The binder covers a patch of helices and loops on a DUF2247 domain-containing protein from Eubacteriales, where acidic side chains lie alongside tyrosines, methionines and a proline. It is an 84-residue minibinder that meets this surface with its first and third helices and its N-terminal loop.

Target sequence: MYKIDIFESINMPIDWYVVYWGIKNKILSVDTAQDYVCRKMEKDKAVSEEELELSWKVDNLIDVLEIIEKIPKFQNNIEENMEKAKEKIRVAIIIFYRKTEKDVAKLFAQIEMIYADFDYPQDMENFISYMPMDDEYILKEHSLEENRSYLLKKLDCYICEQVKKYKLEIE

Starting binder: SRRFISEDLREAFREVAKAINERMRRLEEEDEDDDEDETDDEKRERLEEVEEEIRDIFQDDLGYDPDEPQIQEFIDNRLMYLAQ

Here is the predicted structure of the unmutated complex.
Amino acid sequence: MYKIDIFESINMPIDWYVVYWGIKNKILSVDTAQDYVCRKMEKDKAVSEEELELSWKVDNLIDVLEIIEKIPKFQNNIEENMEKAKEKIRVAIIIFYRKTEKDVAKLFAQIEMIYADFDYPQDMENFISYMPMDDEYILKEHSLEENRSYLLKKLDCYICEQVKKYKLEIE
Amino acid sequence: SRRFISEDLREAFREVAKAINERMRRLEEEDEDDDEDETDDEKRERLEEVEEEIRDIFQDDLGYDPDEPQIQEFIDNRLMYLAQ
Repeated sequence: MYKIDIFESINMPIDWYVVYWGIKNKILSVDTAQDYVCRKMEKDKAVSEEELELSWKVDNLIDVLEIIEKIPKFQNNIEENMEKAKEKIRVAIIIFYRKTEKDVAKLFAQIEMIYADFDYPQDMENFISYMPMDDEYILKEHSLEENRSYLLKKLDCYICEQVKKYKLEIE
Repeated sequence: SRRFISEDLREAFREVAKAINERMRRLEEEDEDDDEDETDDEKRERLEEVEEEIRDIFQDDLGYDPDEPQIQEFIDNRLMYLAQ
């Protein structure tokens, strides 16, 4: 399970939809709700009664999710905001592995697991080796090393696009 | 430069990828306690069986000609991936 640091280390904007979706799908640890509230309070942001309750040590997944559901801002456009949250989590995890996994083969093993786990998102297809590329590059015509270099370039182009989209900060 | 792949065909590729990923997970679960290394001949036979399954899904379930170039490219890429 991932921690809230995957978002904060790159300045990814998050909200209660991200925290809820991540906990519900067991991608983020249950204590992420407490971590998020505590960081809001450290920045002197106003918190609701429900958010203040989450600042206490709450470690039951069902209880945490029920409290988040009562947050007034959480109840608007739930389906649309869940889809946005899913994308932000996926992007943050991809960047996390790109920064931390030095072995290119292991990196792409993790990327391919993310692709499957997030239900085959179209914007990842150009760096998934078993999906057709959107340009004239044909993997069969190249060596394993050429293909890894090509896919890594495609992954880095994707990350660059996400940096612009979300105004991320990557070391 | 870019090339055109229809959305229907993209969806077909995703459906086949899901089906084959699920098959691979089932095979891994069945072999958890098996320490035997796969021989080159066993690997070749496995990939031939997977290729036949992929072609059958395209033809019988999805209504595509598996010999079309874009479908053959997908098949080639998938087999290269599974061979690793």

All structures and binding effects here are predicted by computation, and none was measured in a laboratory. Each step makes one mutation in the current lead, which is initially the starting binder. Residues numbered above 100 belong to the target, and all others mentioned belong to the binder.

## Step 1: Asparagine 77 to valine

Taken alone, asparagine 77 to valine gives a variant predicted to bind about as tightly as the current lead, so it is not kept. In helix 3, Asn77 rests against the target's Tyr130 and Leu139. Valine keeps Leu139 and trades Tyr130 for Lys140, apparently an even exchange. The binder's Arg3 also loses its hydrogen bonds to the target backbone from Met133 to Asp135, at no evident net cost.

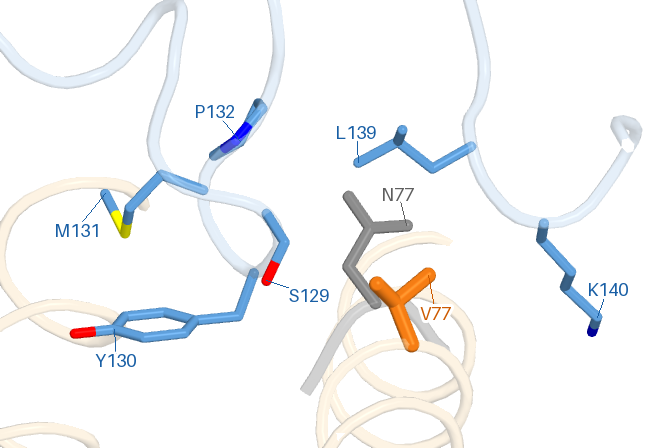
Asparagine 77 to valine near Tyr130, Leu139 and Lys140, with the old side chain gray, the new one orange and target residues blue. Here and below, any dashes link polar atoms that lie close in one sampled model; the text follows the consensus of the predictions, so the two can differ.

## Step 2: Arginine 14 to tyrosine

With arginine 14 to tyrosine, the binder is predicted to associate less readily than the current lead. From helix 1, Arg14 lies against the target's Tyr120 and Gln122 and forms a salt bridge with Glu125. Tyrosine gives all this up and only grazes Met131, while the binder's Lys18 loses its salt bridge to Asp119. The lost charge pairing and packing probably explain the drop, and arginine stays.

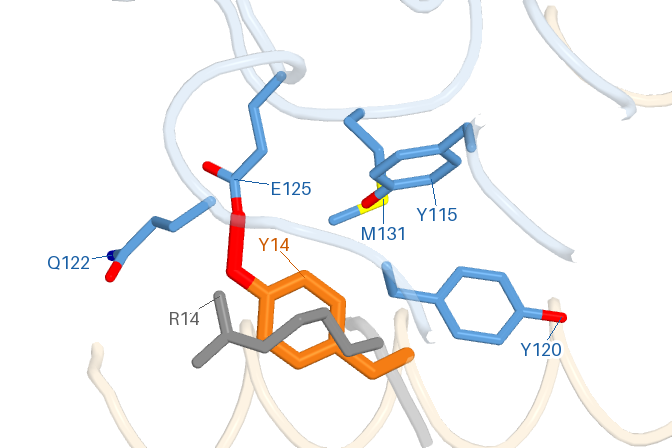
Arginine 14 to tyrosine, with the target's Tyr120, Gln122, Glu125 and Met131.

## Step 3: Phenylalanine 74 to leucine

Modelled binding by the phenylalanine 74 to leucine variant trails that of the current lead. The ring of Phe74, in helix 3, spans the target's Met131 and Pro132, whereas leucine reaches only the proline. The smaller side chain seems to cover this nonpolar patch less well, though Arg3 loses its hydrogen bonds here too. Phenylalanine is retained.

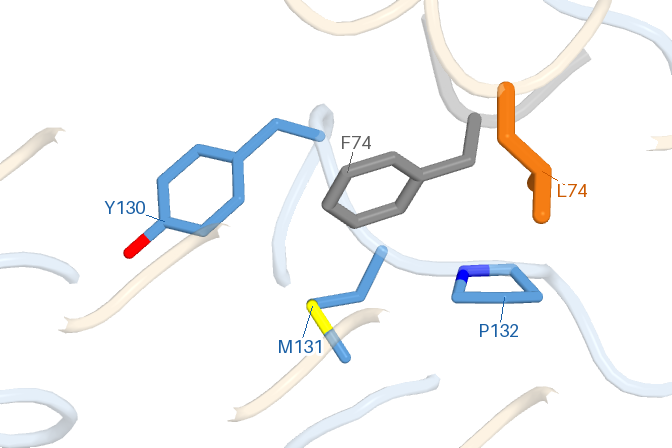
Phenylalanine 74 to leucine beside the target's Tyr130, Met131 and Pro132.

## Step 4: Alanine 17 to glutamate

In this model, alanine 17 to glutamate appears to leave the binder far worse at binding than the current lead, and it is dropped. Ala17, in helix 1, tucks its methyl group against the target's Tyr120 and Tyr130. Glutamate touches both and even adds a hydrogen bond to Tyr130, while Arg3's hydrogen bonds disappear. A likely problem is that a carboxylate pressed against aromatic rings must shed water, a cost the new bond may not repay on an already acidic surface.

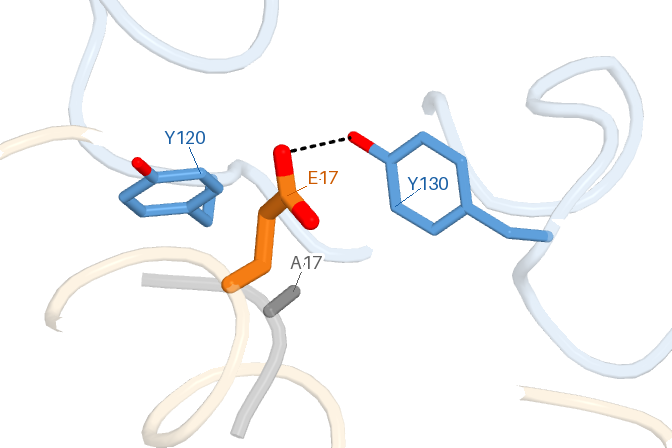
Alanine 17 to glutamate, with the target's Tyr120 and Tyr130.

## Step 5: Arginine 14 to glutamine

Arginine 14 to glutamine, placed in the current lead, shifts predicted binding unfavorably and is set aside. Glutamine still leans on the target's Tyr120 and hydrogen bonds to its backbone, but it lacks the Gln122 contact and the Glu125 salt bridge. A shorter, neutral polar group seems unable to stand in for arginine's reach and charge.

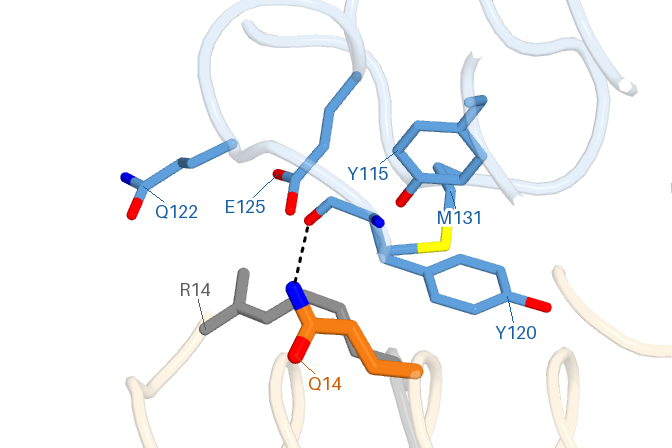
Arginine 14 to glutamine near the target's Tyr120, Gln122 and Glu125.

## Step 6: Asparagine 21 to histidine

Asparagine 21 to histidine is a predicted loss for binding, so the current lead stands. Asn21, in helix 1, hydrogen bonds to the target's Tyr120, while histidine sits against Ala116 instead. Elsewhere, the binder's Lys18 backbone bonds to Tyr120, its Arg78 pairs with Glu112, and Arg3 loses its hydrogen bonds. The compact amide may suit Tyr120 better, although so much rearrangement blurs the cause.

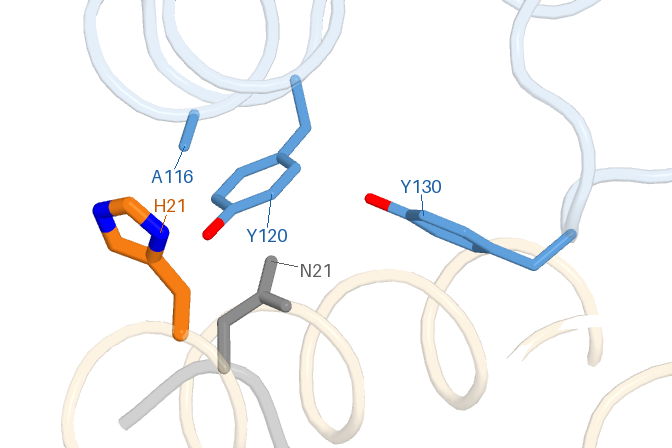
Asparagine 21 to histidine, with the target's Ala116, Tyr120 and Tyr130.

## Step 7: Isoleucine 5 to tyrosine

On its own, isoleucine 5 to tyrosine is expected to give about the same affinity as the current lead, and it is not carried forward. Either side chain reaches from the N-terminal loop to the target's Pro132, so the ring seems to add little. Arg3's hydrogen bonds vanish again without a net penalty, suggesting that their loss alone does not explain the earlier setbacks.

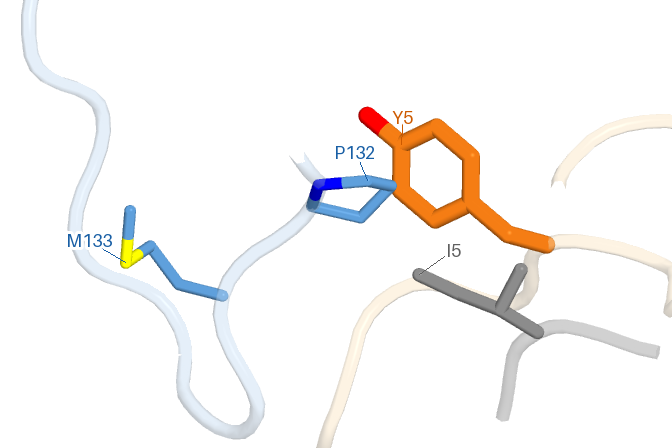
Isoleucine 5 to tyrosine beside the target's Pro132 and Met133.

## Step 8: Glutamate 7 to alanine

The glutamate 7 to alanine variant is predicted to associate more readily than the current lead, and it takes over that role. Glu7, in helix 1, hydrogen bonds to the target's Gln122, whereas alanine makes no lasting contact. The target's Pro132 now meets the binder's Glu73 and no longer Ile5. These contacts do not readily explain the gain. One possibility is that removing a negative charge eases repulsion from the acidic target.

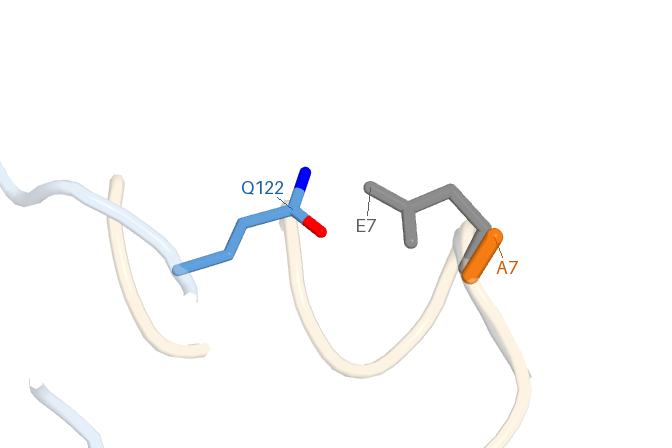
Glutamate 7 to alanine, with the target's Gln122.

## Step 9: Arginine 78 to methionine

Computed binding by the arginine 78 to methionine variant surpasses that of the current lead, so Met78 is carried forward along with Ala7. Both side chains lie against the target's Tyr130 from helix 3, but methionine does so without a charge to keep solvated. The binder's Phe74 also shifts from Met131 to Tyr130. A more hydrophobic setting for that ring plausibly outweighs losing the contact of Asn77 with Leu139 and the hydrogen bond from Tyr81 to Glu112.

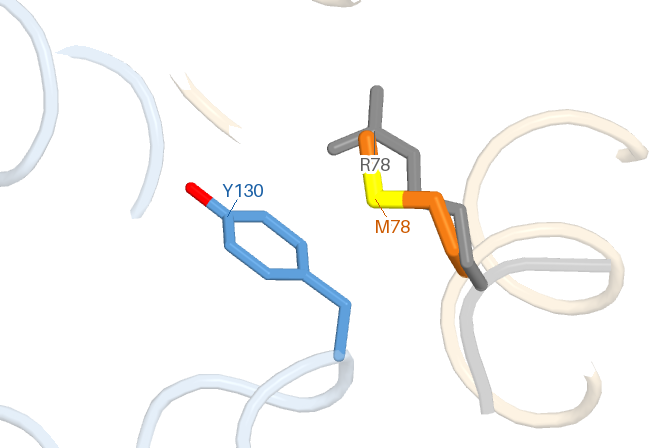
Arginine 78 to methionine next to the target's Tyr130.

## Step 10: Alanine 17 to tryptophan

As modelled, alanine 17 to tryptophan makes a poorer binder than the current lead, and alanine stays. In this lead Ala17 touches only the target's Tyr130. Tryptophan adds contact with Tyr120 and a hydrogen bond to Tyr130, but the neighboring Arg14 loses both Gln122 and its Glu125 salt bridge. The bulky indole may be winning its own contacts at the expense of more useful ones.

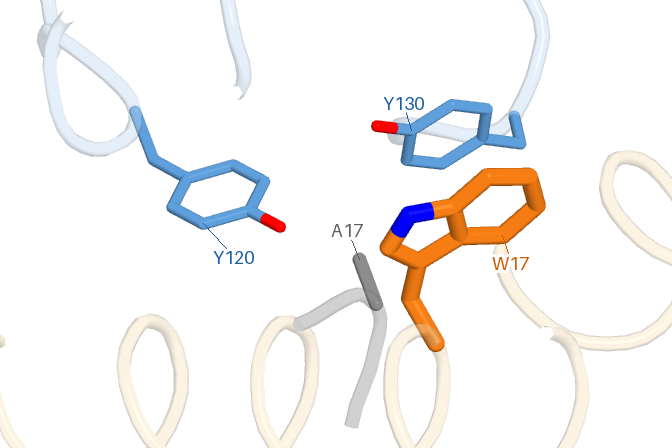
Alanine 17 to tryptophan, with the target's Tyr120 and Tyr130.

## Step 11: Serine 1 to glutamine

Serine 1 to glutamine, introduced into the current lead, leaves predicted binding about where it was and is not adopted. The terminal serine only brushes the target's Asp134, Asp135 and Glu136, while glutamine settles against Glu136. A contact made from a presumably mobile chain end may be worth little.

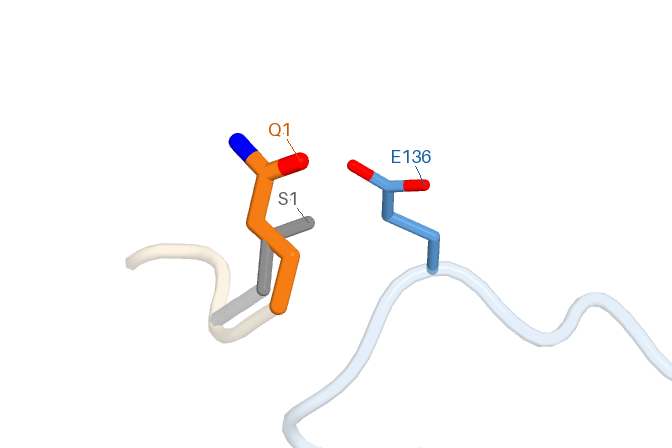
Serine 1 to glutamine near the target's Glu136.

## Step 12: Arginine 14 to methionine

Arginine 14 to methionine is a computed loss for binding against the current lead, which keeps its arginine. Methionine preserves packing with the target's Tyr120, but it loses Gln122 and cannot form the Glu125 salt bridge. The binder's Arg10 picks up packing against both residues, while Arg3 loses part of its hold. Tyrosine, glutamine and methionine all forfeit the salt bridge and the Gln122 contact, which points to a need for a long, positive side chain.

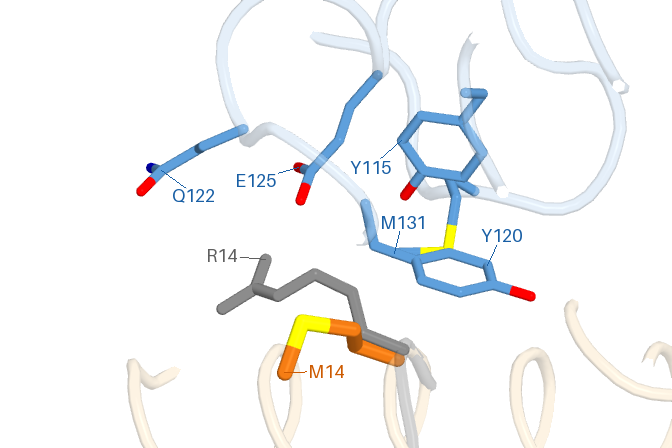
Arginine 14 to methionine, with the target's Tyr120, Gln122 and Glu125.

## Step 13: Glutamine 70 to phenylalanine

By prediction, the glutamine 70 to phenylalanine variant may well bind as tightly as the current lead, which remains unchanged. Either residue at this helix 3 position merely skims the target's Pro132, and the only new contact is between the binder's Arg3 and Glu136. The ring is probably too peripheral to bury much surface.

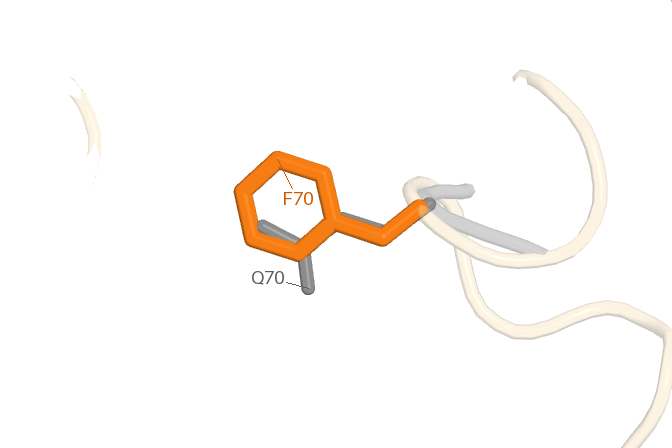
Glutamine 70 to phenylalanine, with no target residue near enough to be drawn.

## Step 14: Methionine 80 to glutamine

With methionine 80 to glutamine, the binder is expected to associate about as readily as the current lead, so methionine remains. Met80, in helix 3, rests on the target's Leu139 and Lys140. Glutamine leaves both and makes only glancing contact with Asn147. The binder's Asn77 regains Leu139, which might compensate, or the methionine's packing may simply matter little.

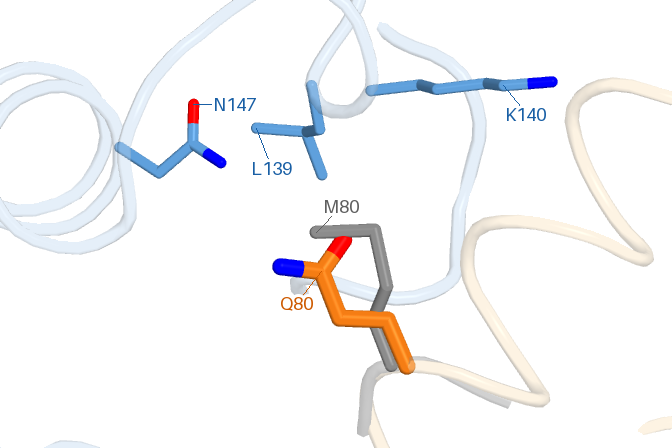
Methionine 80 to glutamine near the target's Leu139, Lys140 and Asn147.

## Step 15: Methionine 80 to glutamate

Modelled binding by the methionine 80 to glutamate variant resembles that of the current lead, and the mutation is not kept. Glutamate gives up the target's Leu139 and Lys140 and finds no stable partner, despite the lysine's opposite charge. Nothing is gained elsewhere this time, which supports the idea that Met80's contacts are dispensable.

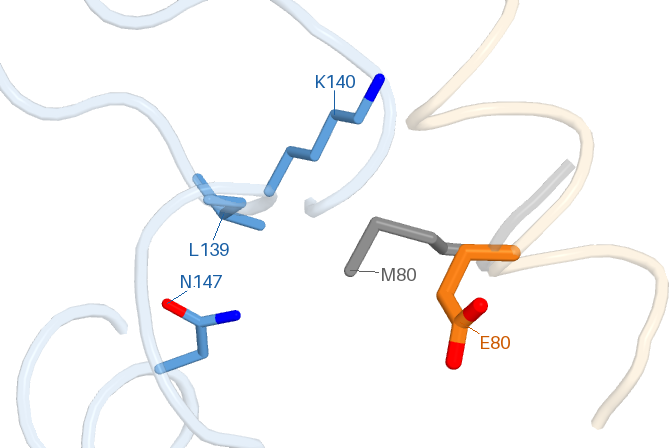
Methionine 80 to glutamate, with the target's Leu139, Lys140 and Asn147.

## What this target wants from a binder

The best design overall carries glutamate 7 to alanine and arginine 78 to methionine. It is predicted to bind far better than the starting binder, and its interface is modelled with confidence.

Final binder: SRRFISADLREAFREVAKAINERMRRLEEEDEDDDEDETDDEKRERLEEVEEEIRDIFQDDLGYDPDEPQIQEFIDNMLMYLAQ

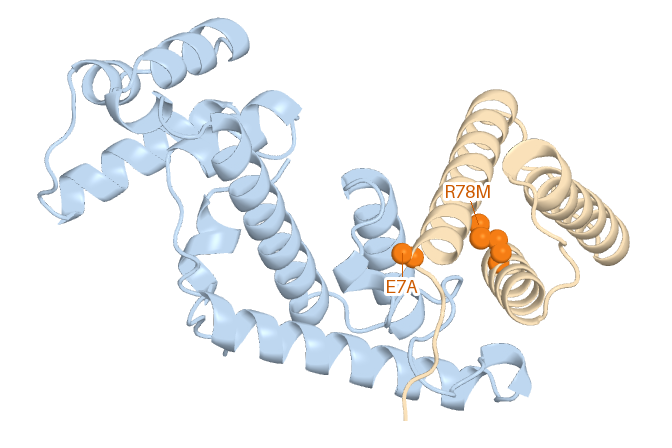
The final complex, with the target pale blue, the binder pale orange and the mutated side chains, Ala7 and Met78, as orange spheres.

The predictions favor positive charges on helix 1 facing the target's acidic residues. Arg14, paired with Glu125, is the best supported, since every replacement tried weakens computed binding. In the final model Arg10 also pairs with Glu125, Lys18 with Asp119 and Arg25 with Asp117, though those positions were not varied. On the same helix, the predictions prefer alanine to glutamate at position 7, a small uncharged residue at 17, and asparagine at 21 to hydrogen bond with the target's tyrosines.

Over the target's Tyr130, Met131 and Pro132, they favor a largely nonpolar cover, with an aromatic ring at binder position 74 and methionine at 78, alongside the untested Phe13 and Tyr81. Binder positions 1, 5, 70, 77 and 80 tolerate the mutations tried without predicted benefit. The changes to avoid, by these predictions, are negative charge or bulk at 17, histidine at 21, leucine at 74 and giving up the arginine at 14, even when the replacement offers a new hydrogen bond.